Side-chain replacements in a nanobody against an ABM domain-containing protein

The target was an ABM domain-containing protein from Acetobacteraceae: MAGELTVIAEFETTPATYEKFLEACAYDSERSVADESGCHSFTVLSPETEADTVILVEVYTDRAAFEEHLKTPHFGVFAKAVKDLEIKERSVRFLKKRAP

The starting binder was a nanobody, numbered here sequentially along its chain: EVQLVESGGGVVQPGGSLRLSCAASGFIDFILVMYWYRQAAGIERELIASILFTGFTSYVDSVKGRFTISRDNSENTMYLQMNSLRAEDTGLYYCTAYVSYFRGDVLVSLEEYWGQGTLVTVSS

This is the structural model for those sequences.
Amino acid sequence: MAGELTVIAEFETTPATYEKFLEACAYDSERSVADESGCHSFTVLSPETEADTVILVEVYTDRAAFEEHLKTPHFGVFAKAVKDLEIKERSVRFLKKRAP
Amino acid sequence: EVQLVESGGGVVQPGGSLRLSCAASGFIDFILVMYWYRQAAGIERELIASILFTGFTSYVDSVKGRFTISRDNSENTMYLQMNSLRAEDTGLYYCTAYVSYFRGDVLVSLEEYWGQGTLVTVSS
């Protein structure tokens, strides 16, 4: 098994901030996959029945690649959006891939 | 000029506790993430703990359950509470910060700062 790292982050918005936060998430997703060789995928999800919730599923080469993501300009822009919109981070989980 | 200053290091017996502080001064716009690293003699610096701007924390396995990183955003100060200290925890402890600088909503720079380090010695 490779040391591949999956990160699942869950965020709570309000009805007023949901769409803007999705835009910020989409930007972070696009820039991460395009600009970071260590970011293999970055998926932005909304639960089918739970409102005001966004889930990010991110896959990196390893923990070092995730730490490099935190040092990127696009993460900086995303982080400012989280602060300005007062988005609540519910959880972040680091997971090891055990099967495809 | 931005400076990070660590404090709180010292000599402690195995099983003891220390609380390290990292105070940031100078023009600080938006701190994205702060880290604690340690460096034992003859070894490369190793990341031991991180705290994101959201308050999310993470640790390397060797310190999980013994060390707690925290941050006081109002004072731009980060802490590392170290409990159940072991001889292998001896080393220089450095804090770092990644700070983003904005002009309005436009990111203009992203800077990495390092402190000078504070020595922790665990011995009987």
């Amino acid at each position: 098994m490779a040391g591949e790292l999956t990160v699942i982050a869950e965020f709570e918005t309000t009805p007023a901030t949901y769409e803007k936060f999705l835009e910020a998430c989409a930007y972070d997703s696009e820039r991460s996959v395009a600009d970071e060789s260590g970011c293999h995928s970055f998926t932005v999800l909304s639960p089918e029945t739970e409102a005001d919730t966004v889930i990010l599923v991110e896959v990196y080469t390893d923990r070092a690649a995730f730490e490099e993501h935190l040092k990127t300009p696009h993460f900086g822009v995303f982080a400012k959006a989280v602060k300005d919109l007062e988005i609540k981070e519910r959880s972040v989980r680091f997971l090891k891939k055990r099967a495809p | 000029e931005v400076q990070l200053v660590e404090s709180g290091g010292g000599v402690v017996q195995p099983g003891g506790s220390l609380r390290l502080s990292c105070a940031a001064s100078g023009f600080i716009d938006f701190i994205l993430v702060m880290y604690w690293y340690r460096q034992a003699a003859g070894i490369e610096r190793e990341l031991i703990a991180s705290i994101l701007f959201t308050g999310f924390t993470s640790y390397v396995d060797s310190v999980k359950g013994r060390f707690t990183i925290s941050r006081d955003n109002s004072e731009n100060t980060m802490y590392l509470q170290m409990n159940s200290l072991r001889a292998e925890d001896t080393g220089l402890y450095y804090c770092t910060a990644y700070v983003s600088y904005f002009r309005g909503d436009v990111l203009v720079s992203l800077e990495e700062y390092w402190g000078q380090g504070t020595l922790v010695t665990v011995s009987s």

Every structure described, and every gain, loss or lack of change in binding, was computed rather than measured.

The binder with Tyr98→Lys and Leu110→Thr was predicted to fall far short of the starting design, which served as the template until bettered. In the binder's CDR3 loop, Tyr98 had rested against target Lys71, and Leu110 against target Lys71 and Thr72. The mutant could not be placed reliably on the target. A positive charge near Lys71 and a loss of nonpolar surface were both plausible causes.

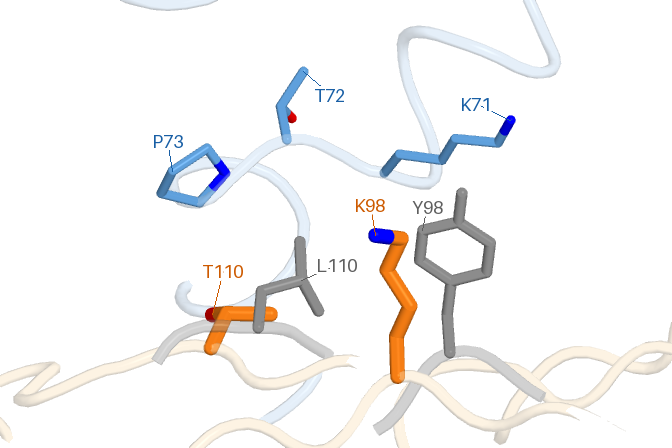
Binder replacements Tyr98→Lys and Leu110→Thr beside target Lys71, Thr72 and Pro73, with old side chains gray, new ones orange and target residues blue. The close-ups each come from a single predicted structure, whose polar contacts are dashed; a bond that most other predictions lack is treated as absent in the text.

What Val106→Ile and Leu110→Val produced was weaker predicted binding. Binder position 106 made no lasting contact with either side chain. The shorter Val110 only grazed target Lys71, Thr72 and Pro73, which suggested that it lacked leucine's reach. New contacts from binder Phe30 to target Lys80 and binder Leu32 to target Phe75 apparently did not compensate.

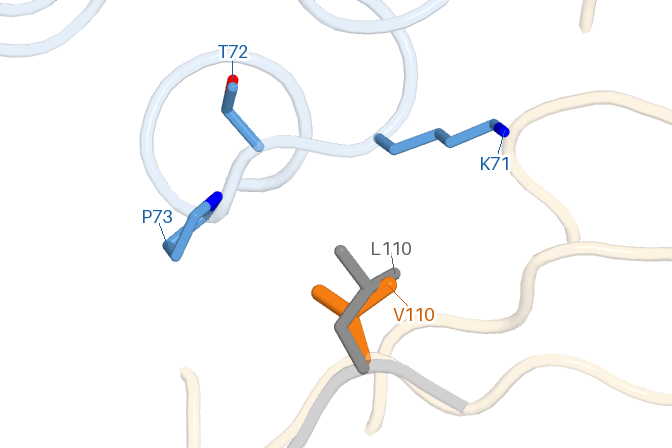
Binder Leu110→Val beside target Lys71, Thr72 and Pro73.

Modelled binding by the mutant with Leu110→Val alone trailed that of the template by a wide margin. No dependable bound arrangement emerged, so leucine's packing on target Lys71 and Thr72 seemed important. The contacts did not explain why the loss had been smaller alongside Val106→Ile.

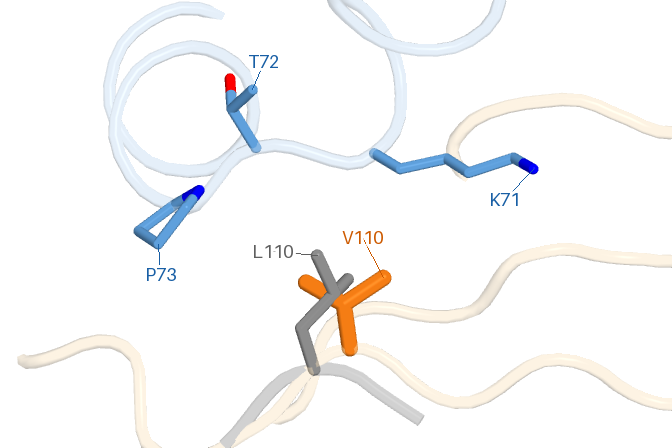
The single binder replacement Leu110→Val with target Lys71, Thr72 and Pro73.

The Glu111→Tyr replacement was expected to leave the binder about as able to bind as before. Neither side chain at this CDR3 position held a steady contact with the target, which probably explained why so large a chemical change was tolerated. Binder Leu32 picked up target Phe75, but the template stayed as it was.

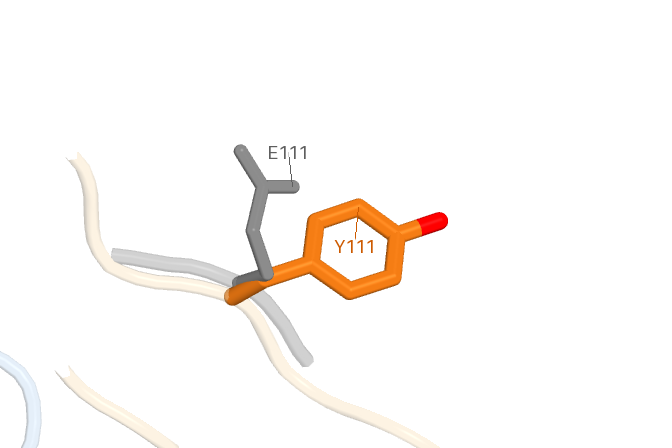
Binder Glu111→Tyr, with no target residue near enough to draw.

Next came Phe53→Met, which greatly worsened computed binding. In CDR2, the binder's Phe53 had lain against target Phe75, Ala79 and Val82, a nonpolar patch on a helix, and the mutant had no reliable docked position. Methionine is also hydrophobic, so the patch may have needed the broad, rigid face of a ring.

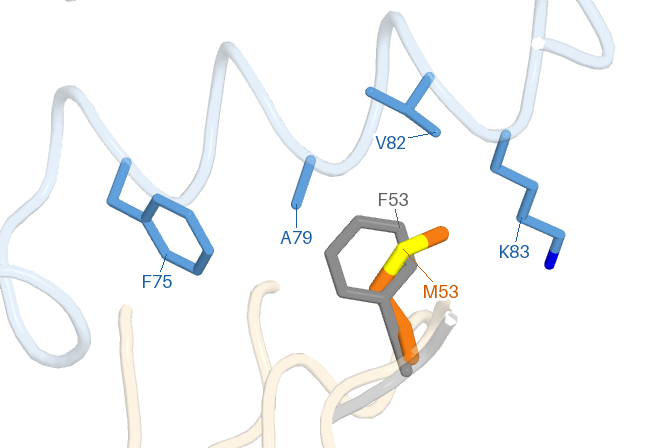
Binder Phe53→Met beside target Phe75, Ala79, Val82 and Lys83.

The binder with Phe30→Ile was predicted to outbind the template. In CDR1, Phe30 had touched target Ala79 and Lys83, whereas isoleucine lay against Lys80 and Lys83, whose long hydrocarbon stems offer nonpolar surface. Binder Leu32 gained target Phe75 and binder Phe102 gained target Gly76 and Val77, although framework Leu47 lost target Glu67. The smaller side chain may have let neighboring loops settle against the helix. This mutant became the template.

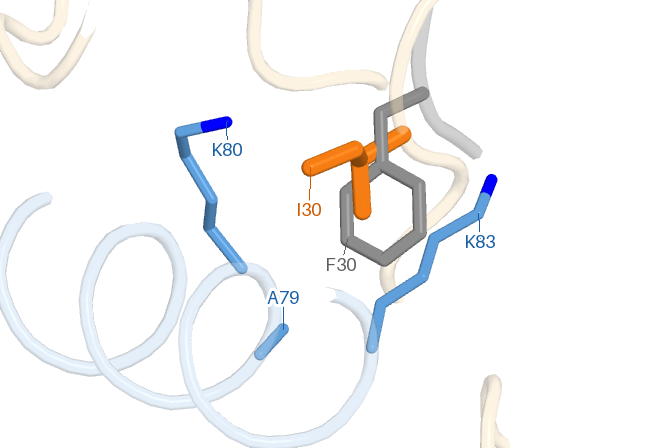
Binder Phe30→Ile beside target Ala79, Lys80 and Lys83.

Together, Asp29→Gln and Tyr35→Ile in CDR1 produced weaker modelled binding. Binder Asp29 had only brushed target Lys83, while Tyr35 had hydrogen-bonded to target Glu67 and leaned on Lys71. Neither new residue kept a steady contact. Losing tyrosine's reach and hydroxyl group was the likelier cause, though the replacements were not tested separately.

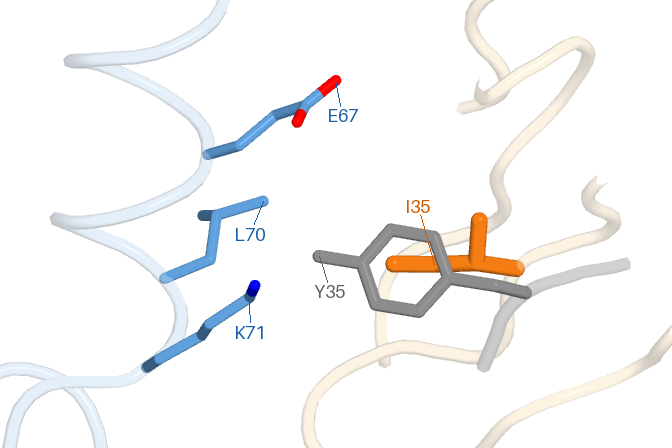
Binder Tyr35→Ile beside target Glu67, Leu70 and Lys71.

Predicted binding by the mutant with Leu32→Ile and Phe53→Tyr lagged behind that of the template. Binder residue 32 shifted from target Phe75 and Gly76 to Leu70 and Phe75. Tyr53 kept the ring's contacts with target Phe75, Phe78, Ala79 and Val82, while binder Phe56 traded target Phe94 for Glu89 and Ser91. A hydroxyl in a nonpolar patch could have been costly, but so could the altered branching at position 32.

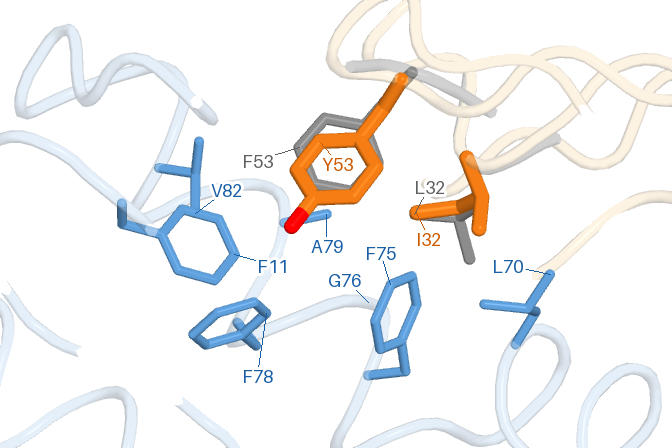
Binder Leu32→Ile and Phe53→Tyr among target residues including Leu70, Phe75, Gly76, Phe78, Ala79 and Val82.

The Leu52→Ile replacement was expected to leave the binder better able to hold the target. Leucine at this CDR2 position had contacted target Leu70, and isoleucine reached Phe66 as well. Binder Ile30 also gained target Ala79. Because the two side chains are isomers, the benefit probably came from shape. Ile52 joined Ile30 in the template.

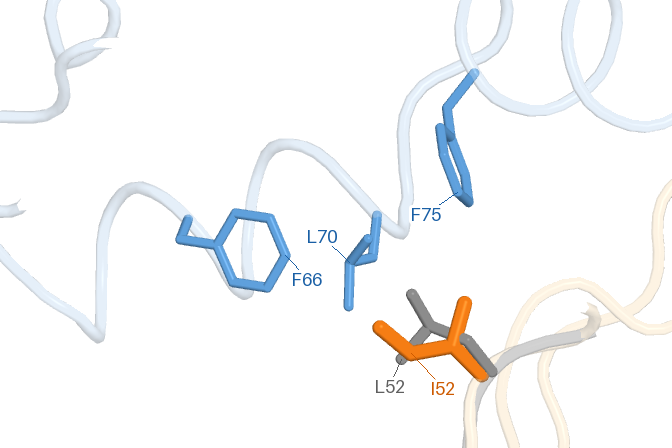
Binder Leu52→Ile beside target Phe66, Leu70 and Phe75.

The next mutant combined Ile30→Asp and Leu110→Trp, which sharply reduced predicted binding. Binder Asp30 formed a salt bridge with target Lys83 but gave up isoleucine's packing on Ala79, Lys80 and Lys83. The bulky Trp110 met target Pro73 in place of Lys71 and Thr72. Binder Phe53 lost target Phe78, although contacts appeared with target Glu67 and Phe94. A salt bridge must repay the cost of stripping water from its charges, and this one apparently could not also offset the lost packing.

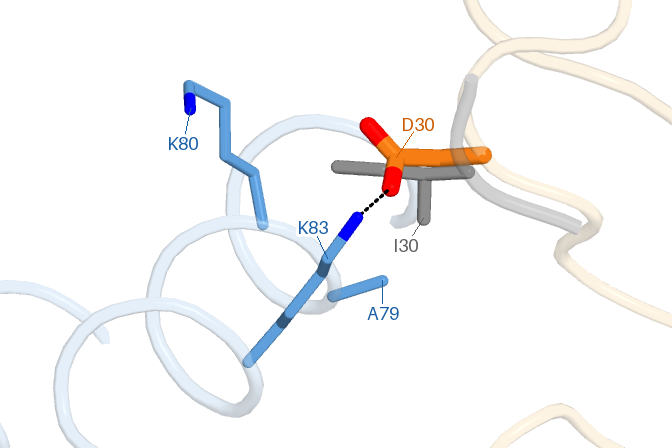
Binder Ile30→Asp beside target Ala79, Lys80 and Lys83.

The binder with Ser58→Asn roughly matched the template in computed binding. Serine in CDR2 had hydrogen-bonded to target Arg63, which asparagine scarcely reached. That bond therefore seemed to contribute little, and the template was kept.

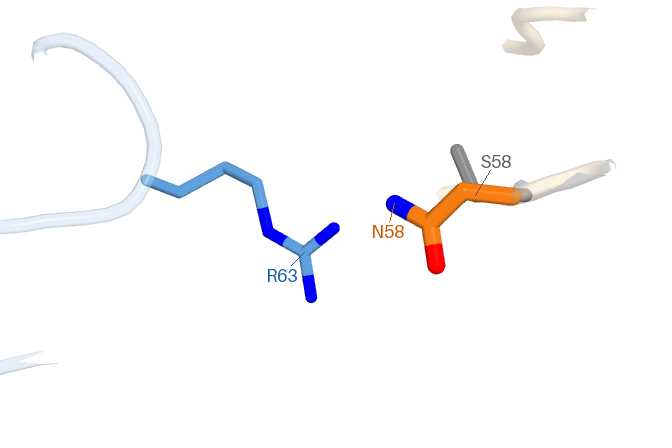
Binder Ser58→Asn beside target Arg63.

What Val33→Leu produced was much weaker predicted binding. Both side chains at this CDR1 position sat against target Leu70, and the only contact lost was between binder Ile30 and target Ala79. The larger residue may have crowded the loop, but the contacts did not explain so large a drop.

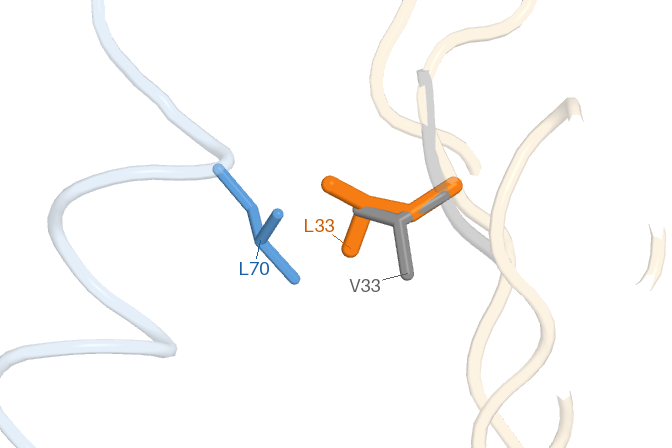
Binder Val33→Leu beside target Leu70.

Modelled binding by the mutant with Leu107→Gly and Leu110→Tyr fell below that of the template. Glycine removed the binder side chain that had rested on target Pro73, and Tyr110 took up Pro73 while leaving Lys71 and Thr72. Binder Ile30 again lost target Ala79. Reduced packing or a floppier CDR3 could have been responsible.

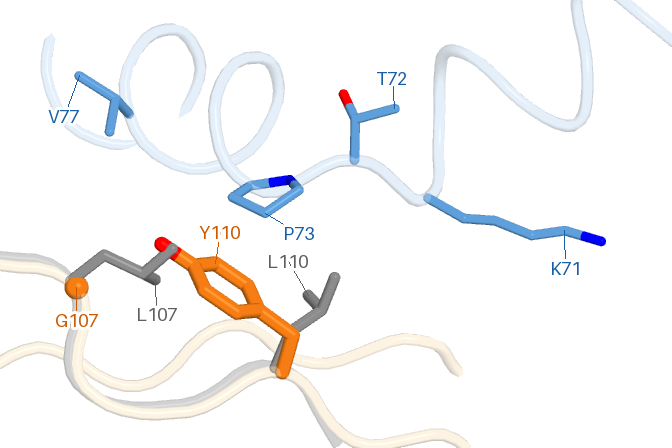
Binder Leu107→Gly and Leu110→Tyr beside target Lys71, Thr72, Pro73 and Val77.

The Gly104→Arg replacement was predicted to leave binding much as it was. Glycine in CDR3 had lightly touched target Lys80, and arginine found no steady partner. Binder Asp105 gained packing and a salt bridge with target Lys80, while binder Ile30 lost target Ala79. These shifts may have cancelled or simply been minor, and the replacement was not carried forward.

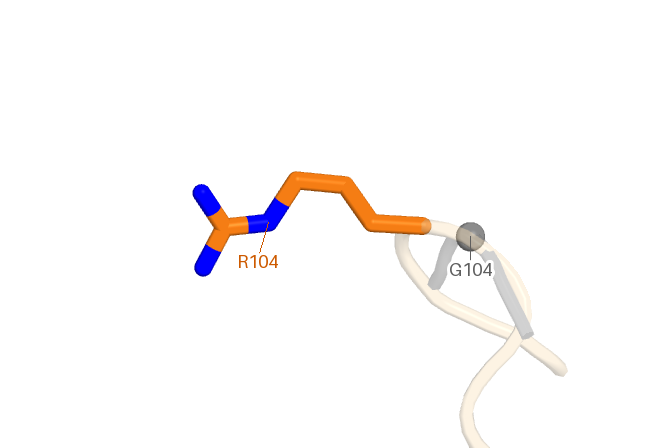
Binder Gly104→Arg, with no target residue close enough to show.

Then came Tyr98→Trp with Leu110→Phe, a pair that worsened computed binding. Binder Trp98 still lay against target Lys71, and Phe110 kept target Lys71 and Thr72 while adding Pro73. The contacts offered no explanation for the decline, a reminder that touching more of a target need not mean fitting it better.

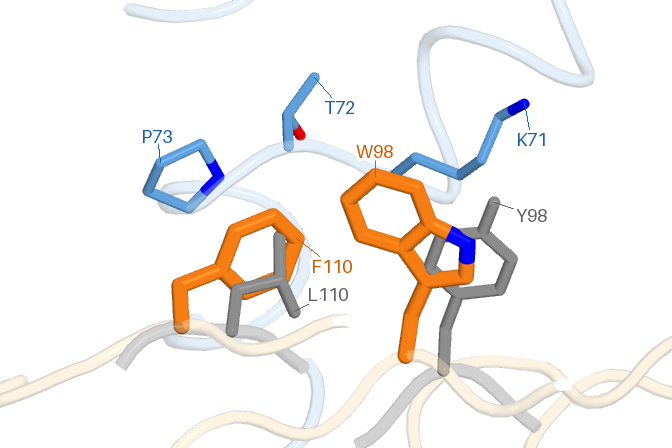
Binder Tyr98→Trp and Leu110→Phe beside target Lys71, Thr72 and Pro73.

The binder with Leu32→Asn and Ile52→Arg was predicted to bind more tightly than the template. Binder Leu32 had rested on target Phe75 and Gly76. Asparagine kept Phe75 and hydrogen-bonded to the backbone of target Leu70 and Thr72. Arg52 gave up target Phe66 but stayed against Leu70 and formed a salt bridge with Glu89. Binder Tyr35 and Leu47 gained contacts with target Glu67, while binder Phe56 lost target Phe94. Both new side chains added polar partners while retaining some packing, a plausible source of the gain, though neither could be credited alone. The pair entered the template.

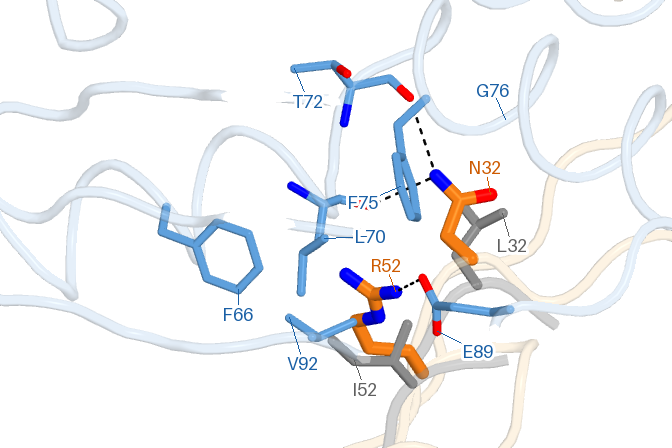
Binder Leu32→Asn and Ile52→Arg among target Phe66, Leu70, Thr72, Phe75, Gly76, Glu89 and Val92.

The result of Ile30→Glu with Leu107→Val was far weaker modelled binding. Binder Glu30 formed a salt bridge with target Lys83 and still lay on Lys80, but no longer packed against Ala79 or Lys83. Val107 kept target Pro73 and lost Val77. Binder Phe102 lost target Gly76, and binder Leu110 lost target Pro73. The thinner packing seemed to outweigh both the salt bridge and the relief of a like-charge approach between binder Asp105 and target Asp84.

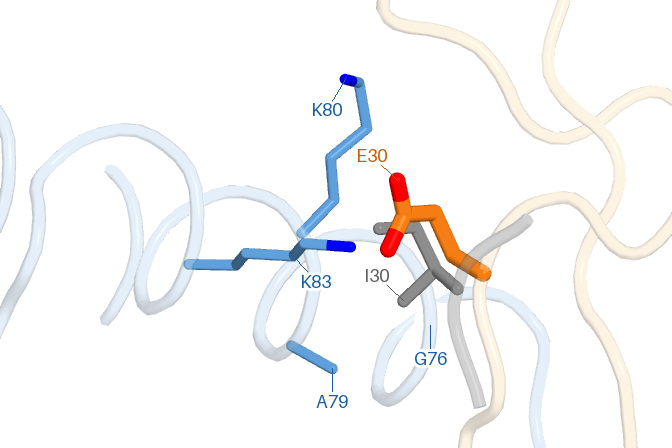
Binder Ile30→Glu beside target Gly76, Ala79, Lys80 and Lys83.

The best design overall carried Phe30→Ile, Leu32→Asn and Leu52→Arg, the last by way of isoleucine. It was predicted to bind far better than the starting design, and its interface was modelled with confidence. Its sequence was: EVQLVESGGGVVQPGGSLRLSCAASGFIDIINVMYWYRQAAGIERELIASIRFTGFTSYVDSVKGRFTISRDNSENTMYLQMNSLRAEDTGLYYCTAYVSYFRGDVLVSLEEYWGQGTLVTVSS

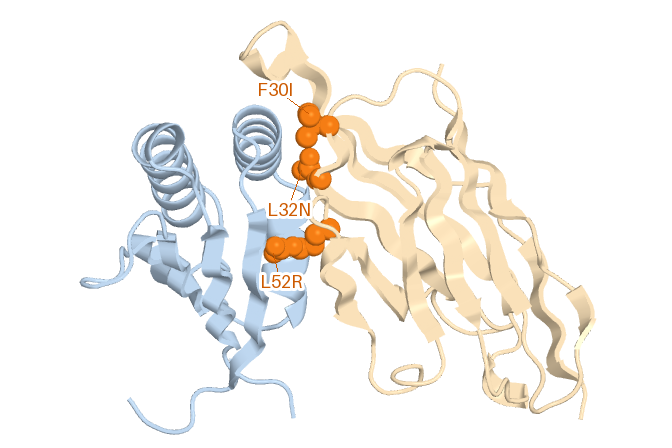
The whole final complex, with the target pale blue, the binder pale orange and side chains that differ from the start as orange spheres.

The predictions favored a binder that covered the target's largely helical surface from Glu67 to Lys83 with closely fitted side chains. That meant a phenylalanine ring at binder position 53 for target Phe75, Phe78, Ala79 and Val82, a branched nonpolar isoleucine at 30 for target Ala79, Lys80 and Lys83, and a small valine at 33 for target Leu70. In CDR3, leucine was favored at 110, near target Thr72 and Pro73. Binder Tyr98, Phe102 and Leu107 extended this cover, although their separate contributions were not tested.

Polar groups were favored where they found a partner and also packed: binder Asn32 at the target backbone together with Arg52 at target Glu89, and probably binder Tyr35 at target Glu67. Binder positions 58, 104 and 111 tolerated the replacements tried without benefit. The predictions argued most directly against methionine at 53, leucine at 33 and valine at 110. On the less certain evidence of paired replacements, they also discouraged aromatic residues at 110, shorter ones at 107, and acidic ones at 30, even when these formed a salt bridge with target Lys83.